The target was a DUF3846 domain-containing protein from Cytophagales: MRLIKIDPNTQTIEYVESTGKLNSLRELIECRMIDVCARQDNGDSLTVDDEALFLEPQPFAFRFGNYGQPVHGIALLTGTDEEGRTAEPTMTLEEAQQCVEWMGNVYTSPSFTVVPLYDRVLMPGIYPN

The starting antibody Fv, numbered sequentially along each chain, was: VH: QVQLQESGPGLVKPSQTLSLTCSFSGFSLSDDDIEIGWIRQPSGKGLEWLAHIREPDAKYYNPSLKSRLTISKDTSKNQVSLKITSVTAADTAVYFCARREILEDVISSWGQGTLVTVSS VL: DIQMTQSTSSLSASVGDRVTITCRASQSFSNDVNWYQQKPGKAVKLLIYWVKRLQSGVPSRFSGSGSGTDYTLTISSLQQEDFATYFCQQDYLRRWTFGQGTKLEIK

All structures and binding outcomes here came from computed predictions, and none was measured.

Heavy R54I, in CDR-H2, greatly reduced predicted binding relative to the starting design, which served as the first template. The arginine had rested against target M33 and hydrogen-bonded to the backbone of target I34. Isoleucine is shorter, branched near the main chain and unable to make a side-chain hydrogen bond, so it probably could not fill that role. The mutant could not be placed reliably on the target, leaving its contacts unknown. R54 was kept.

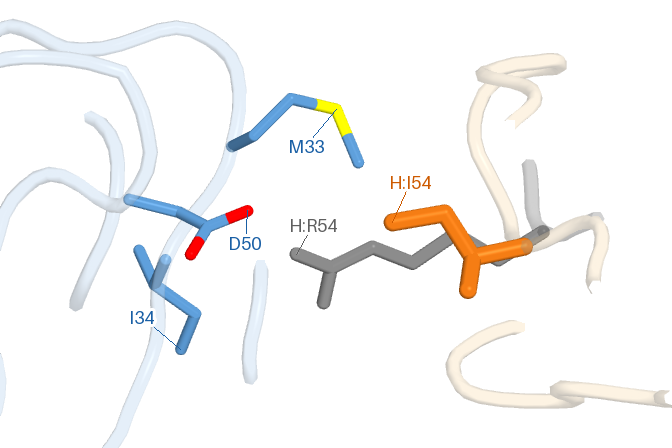
Heavy R54I laid onto the template's pose near target M33, I34 and D50, with the old side chain gray, the new one orange and target residues blue. The close-ups each come from a single predicted structure, whose polar contacts are dashed; a bond that most other predictions lack is treated as absent in the text.

Heavy Y60R, in the same loop, produced a large increase in predicted affinity. The tyrosine had only grazed target M33 and D50, and the arginine made no consistent contact of its own. Elsewhere, light F29 gained a backbone hydrogen bond to target Y67. A positive charge may have suited the acidic surface around target D50 and E51, but the contacts did not explain so large a gain. This mutant became the template.

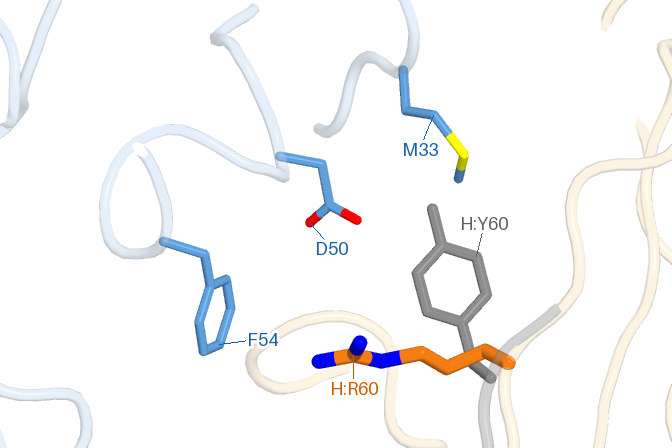
Heavy Y60R beside target M33, D50 and F54.

The CDR-L1 double mutant light S30R/D32E was expected to be a much weaker binder. S30 had scarcely reached target Y67, whereas R30 packed against target C37 and Y67 and formed a salt bridge with target D35. E32 kept the aspartate's packing and salt bridge with target R39. However, two hydrogen bonds in the loop disappeared, from light F29 to target Y67 and from light N31 to the backbone of target R39. The longer side chains may have disturbed the loop's fit, though neither mutation could be blamed individually. Both were dropped.

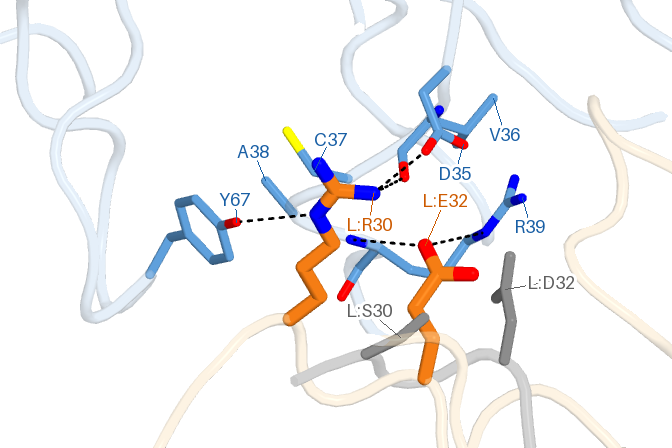
Light S30R/D32E with target D35, C37, R39 and Y67.

With heavy E104R, in CDR-H3, predicted binding was essentially unchanged. The glutamate had lain at the edge of contact with target R39, G84 and R85, and the arginine settled against G84. Elsewhere, heavy D33 stopped packing against target L22 and light S28 lost a backbone hydrogen bond to target Q69, while heavy D105 no longer sat close to the like-charged target D35. Tolerance of a full charge reversal suggested that charge mattered little at position 104. The template was retained.

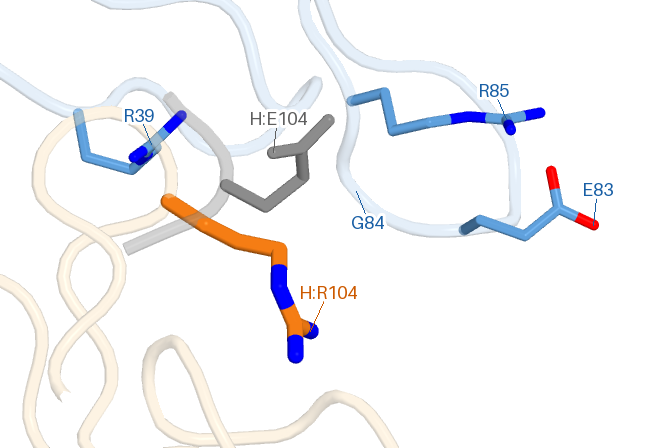
Heavy E104R near target R39, E83, G84 and R85.

Heavy E104Q left computed binding about level. Glutamine resembles glutamate in shape, but its neutral amide can donate a hydrogen bond, and here it made one to the backbone of target G84. Meanwhile, light F29 lost its backbone hydrogen bond to target Y67. The exchange brought no net advantage, and the template stayed as it was.

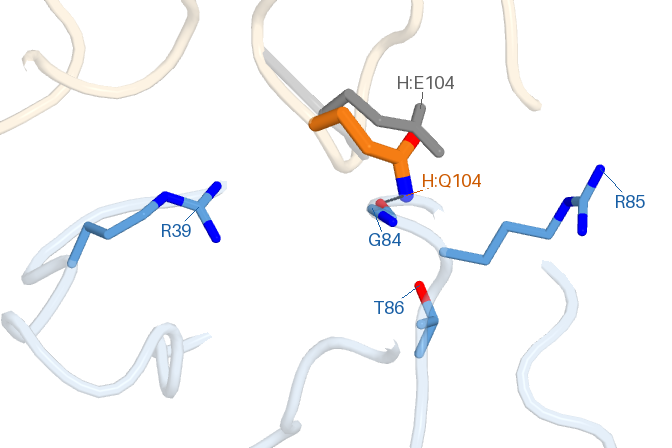
Heavy E104Q near target R39, G84, R85 and T86.

Heavy R54K gave a poorer predicted binder. Lysine preserved the positive charge, the packing against target M33 and the hydrogen bond to the backbone of target I34. Farther away, light Q27 replaced light S28 as a hydrogen-bond partner of target Q69. These contacts offered no clear cause for the decline. One possibility was that arginine's broad, flat guanidinium group fitted this surface better than lysine's small amino group. The mutation was not carried forward.

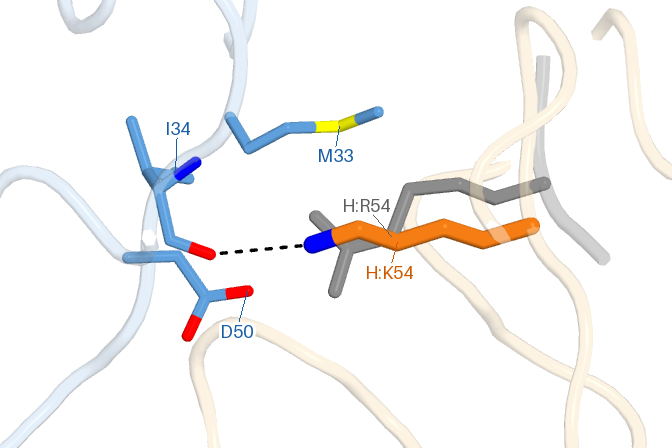
Heavy R54K with target M33, I34 and D50.

Light D91Y, in CDR-L3, sent computed binding sharply up. The aspartate had held a negative charge close to target D35. Tyrosine removed that charge, laid its ring against target D35 and D50, and hydrogen-bonded to D50. Heavy R60 now packed against target M33 and formed a salt bridge with target E51, and heavy I102 reached target I34. Target D35 lost its salt bridge with heavy R100, but also its unfavorable proximity to heavy D105. Relief of repulsion and better filling of this acidic patch probably both contributed. The mutant was adopted as the template.

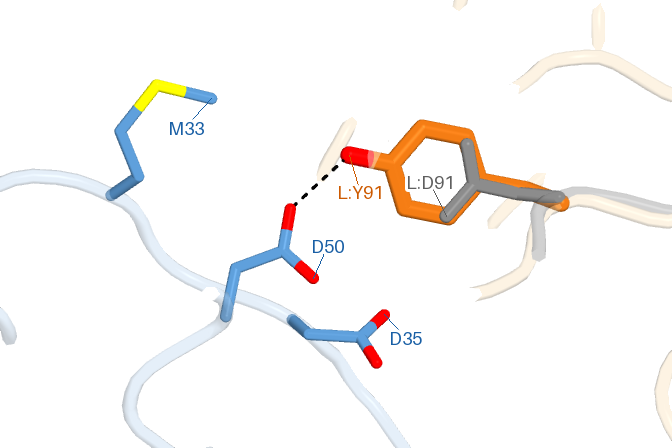
Light D91Y near target M33, D35 and D50, with the old binder laid onto the new pose.

Heavy R54Y made no appreciable difference to predicted affinity. Tyrosine reproduced the arginine's packing against target M33 and its hydrogen bond to the I34 backbone, adding contact with target L22 and a hydrogen bond to the backbone of target R32. Light R53 lost a hydrogen bond to the backbone of target D41. Taken with the isoleucine and lysine mutants, this suggested that position 54 needed a long side chain with a flat, hydrogen-bonding end more than it needed a charge. The template kept arginine.

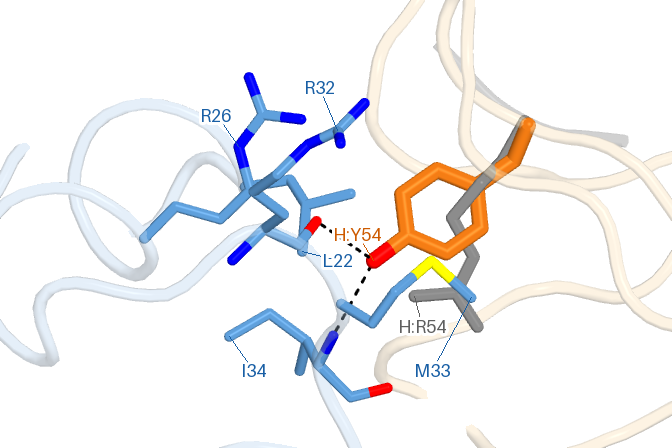
Heavy R54Y among target L22, R26, R32, M33 and I34.

The CDR-L3 mutant light R94N was expected to bind about as well as the template. Arginine had formed a salt bridge with target E51 and leaned on target F54, while the shorter asparagine only brushed those residues, M33 and D50. Salt bridges often yield little because both charges must give up some water, and heavy R60 already offered target E51 a partner in the template. Either factor might have softened the loss. R94 remained in place.

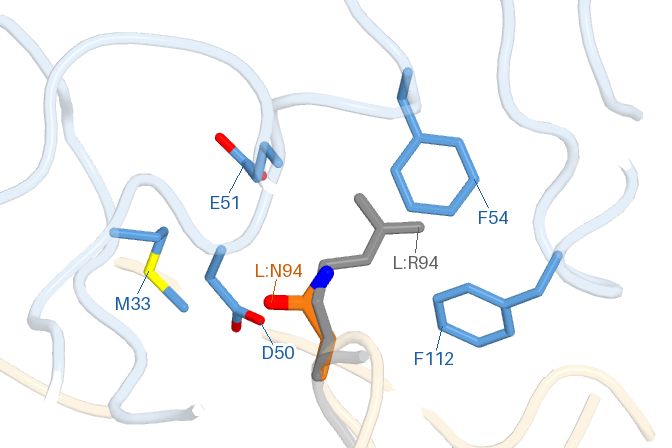
Light R94N with target M33, D50, E51, F54 and F112.

Combining two mutations, heavy E104Q/light S28L, improved predicted binding. Heavy E104 had packed against target R85, whereas Q104 hydrogen-bonded to the backbone of target G84. Light S28 had been only marginally in contact with target Q69, but L28 made a backbone hydrogen bond to it. Its neighbor F29 did likewise, and light Q27 gained packing against target F112.

Because the new bonds to Q69 came from the binder's main chain, leucine may have acted by seating CDR-L1 differently. E104Q alone had been neutral, but on an earlier template, and S28L was never tried alone, so the credit belonged to the pair. Both mutations entered the template.

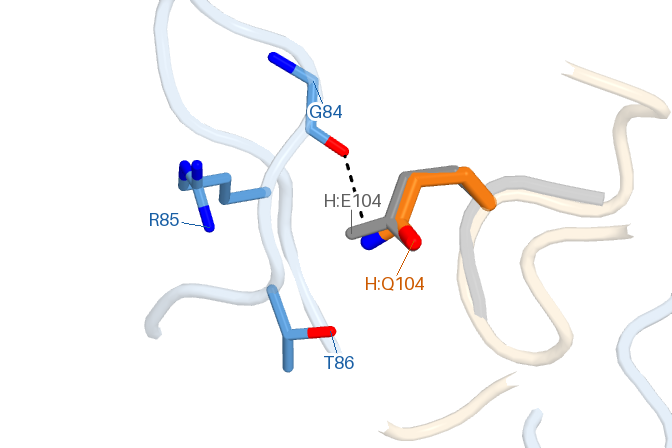
Heavy E104Q, one mutation of the pair, beside target G84, R85 and T86.

Predicted affinity held steady with light Y92W, in CDR-L3. Tyrosine had packed against target F112 and hydrogen-bonded to target Q69. Tryptophan kept the packing but lost the bond, and the backbone bond from light F29 to Q69 also vanished. Apparently those two bonds were dispensable, and the larger ring brought no net benefit. The template was left alone.

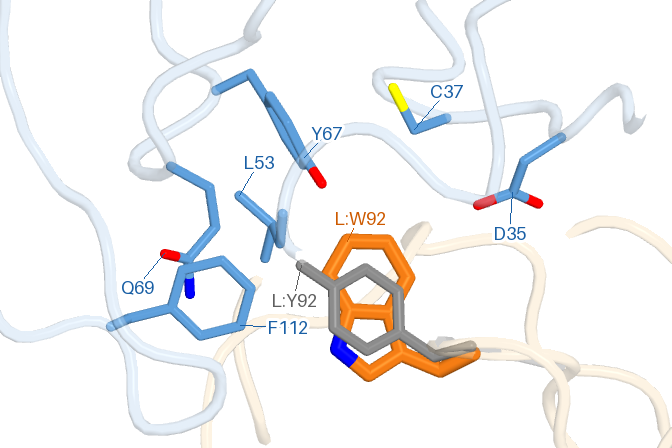
Light Y92W near target L53, Y67, Q69 and F112.

With light Y91S, predicted affinity decreased. Tyrosine's packing against target D35 and D50 and its hydrogen bond to D50 were gone, and serine found no lasting partner. Heavy R100 regained its salt bridge with target D35, but heavy D105 again lay near that same negative charge. Heavy D33 and I102 each lost an interaction with target L22, and heavy R60 came away from target M33. Since serine is also uncharged and carries a hydroxyl, the result implied that tyrosine's bulk and reach mattered beyond simply removing an acid. Y91 was kept.

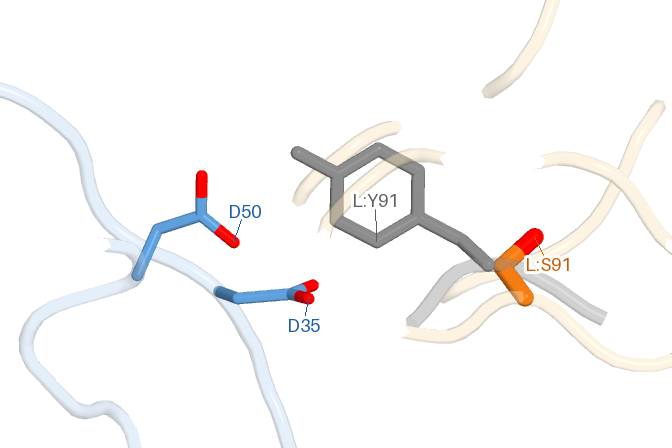
Light Y91S facing target D35 and D50.

Computed binding went down for heavy Q104I/light R94N. Isoleucine touched target G84 but could not make glutamine's hydrogen bond to its backbone. Asparagine replaced arginine's packing against target F54 with glancing contacts to D50 and F54. Light F29 lost its backbone bond to target Q69, although heavy R100 gained a salt bridge with target D35 and heavy D105 met target V36. The earlier neutrality of R94N cast suspicion on isoleucine, perhaps because this site preferred flexible polar residues such as glutamate, arginine and glutamine. The template had changed since then, however, so the cause was not isolated. Neither mutation was adopted.

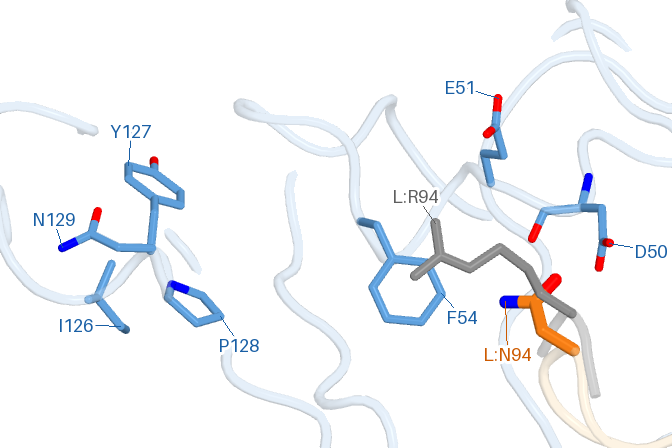
Light R94N, one mutation of the pair, with target D50, E51, F54 and I126 to N129.

Light R94H was neither a better nor a poorer predicted binder. Histidine maintained the packing against target F54 and added hydrogen bonds to both the side chain and backbone of target D50. Across the interface, heavy D32 gained packing against target L22 and a salt bridge with target R26, while heavy D33 lost its hold on L22 and heavy R60 left target M33. The gains and losses may have cancelled, and the template did not change.

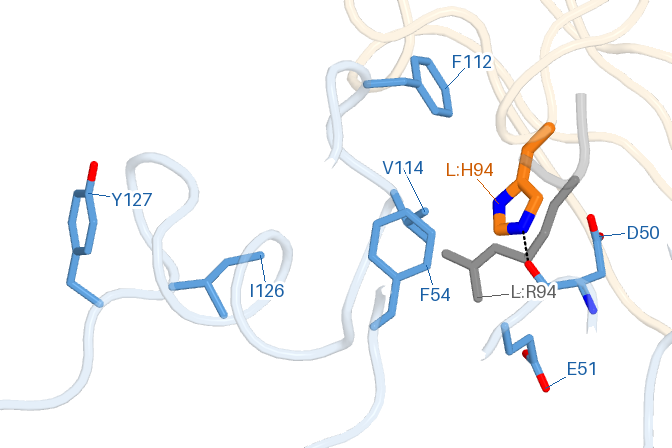
Light R94H near target D50, E51, F54 and F112.

Light Y92E left predicted binding much as it had been. Glutamate still lay against target F112, presumably through its methylene groups, but lacked tyrosine's hydrogen bond to target Q69. Light F29 also lost its bond to Q69, and packing lapsed between light L93 and target F54 and between heavy R60 and target M33. With tyrosine, tryptophan and glutamate faring alike, position 92 seemed not to require an aromatic ring. Tyrosine stayed.

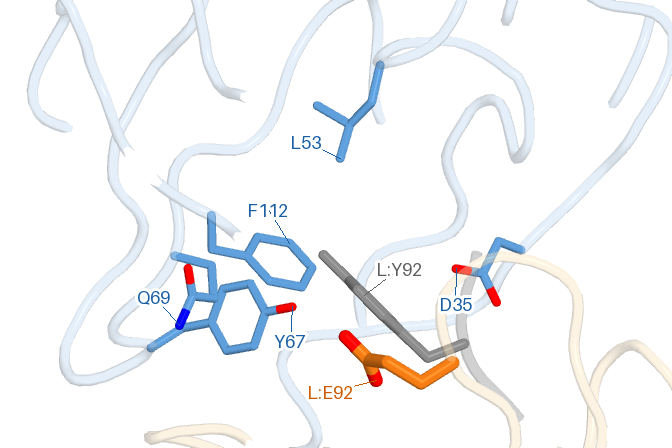
Light Y92E with target D35, L53, Y67, Q69 and F112.

Heavy D33W, in CDR-H1, was expected to be a weaker binder. Aspartate had formed a salt bridge with target K21, hydrogen-bonded to the backbone of target L22 and packed against that residue. Tryptophan contacted both but made neither polar interaction, and the binder shifted on the target. Heavy D32 gained contact with L22 and heavy R54 paired with target D50, but heavy I102 and L103 lost L22, and heavy R60 lost target M33. A small carboxylate probably suited the lysine and the nearby helical backbone better than a bulky ring did. The mutation was discarded.

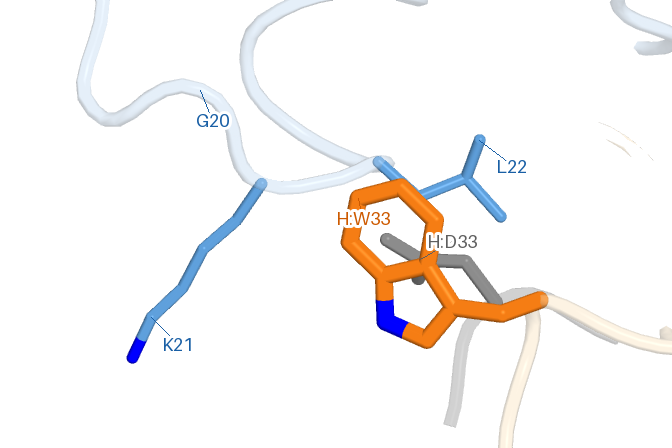
Heavy D33W beside target G20, K21 and L22.

The best design in the series carried heavy Y60R/E104Q and light S28L/D91Y. It was a far better predicted binder than the starting design, with a confidently modelled interface, and its sequence was: VH: QVQLQESGPGLVKPSQTLSLTCSFSGFSLSDDDIEIGWIRQPSGKGLEWLAHIREPDAKRYNPSLKSRLTISKDTSKNQVSLKITSVTAADTAVYFCARREILQDVISSWGQGTLVTVSS VL: DIQMTQSTSSLSASVGDRVTITCRASQLFSNDVNWYQQKPGKAVKLLIYWVKRLQSGVPSRFSGSGSGTDYTLTISSLQQEDFATYFCQQYYLRRWTFGQGTKLEIK

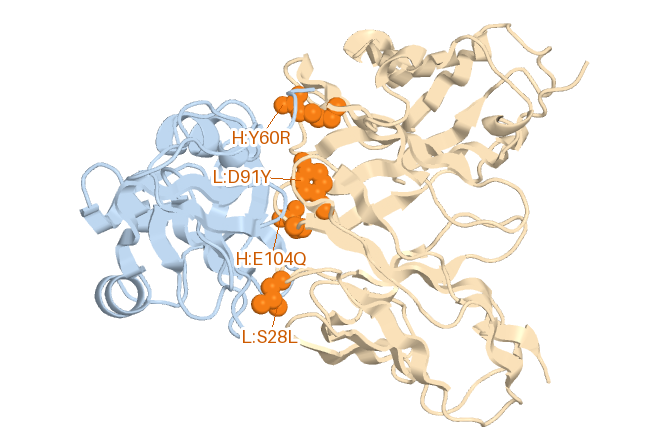
The whole final complex, with the target pale blue, the binder pale orange and side chains that differ from the start as orange spheres.

Overall, the predictions favored a binder that complemented the acidic patch of target D35, D50 and E51. That meant a large, uncharged, hydrogen-bonding tyrosine at light 91 and an arginine at heavy 60. They also favored a long side chain with a flat polar end, arginine or tyrosine, at heavy 54 against target M33 and I34, and a small acid at heavy 33 beside target K21 and L22. Light L28 and heavy Q104 were favored as a pair. Hydrophobic heavy I102 and L103 covered target L22, L25 and I34, and light D32 and W50 held target R39, although none of these four was varied alone. Light 92 and 94 tolerated quite different side chains.

The changes to avoid, by these predictions, were an acid or a small residue at light 91, isoleucine or lysine at heavy 54, tryptophan at heavy 33, and the combinations light S30R/D32E and heavy Q104I/light R94N. An added local contact often brought no predicted gain, so each mutation had to be weighed against what it cost elsewhere in the interface.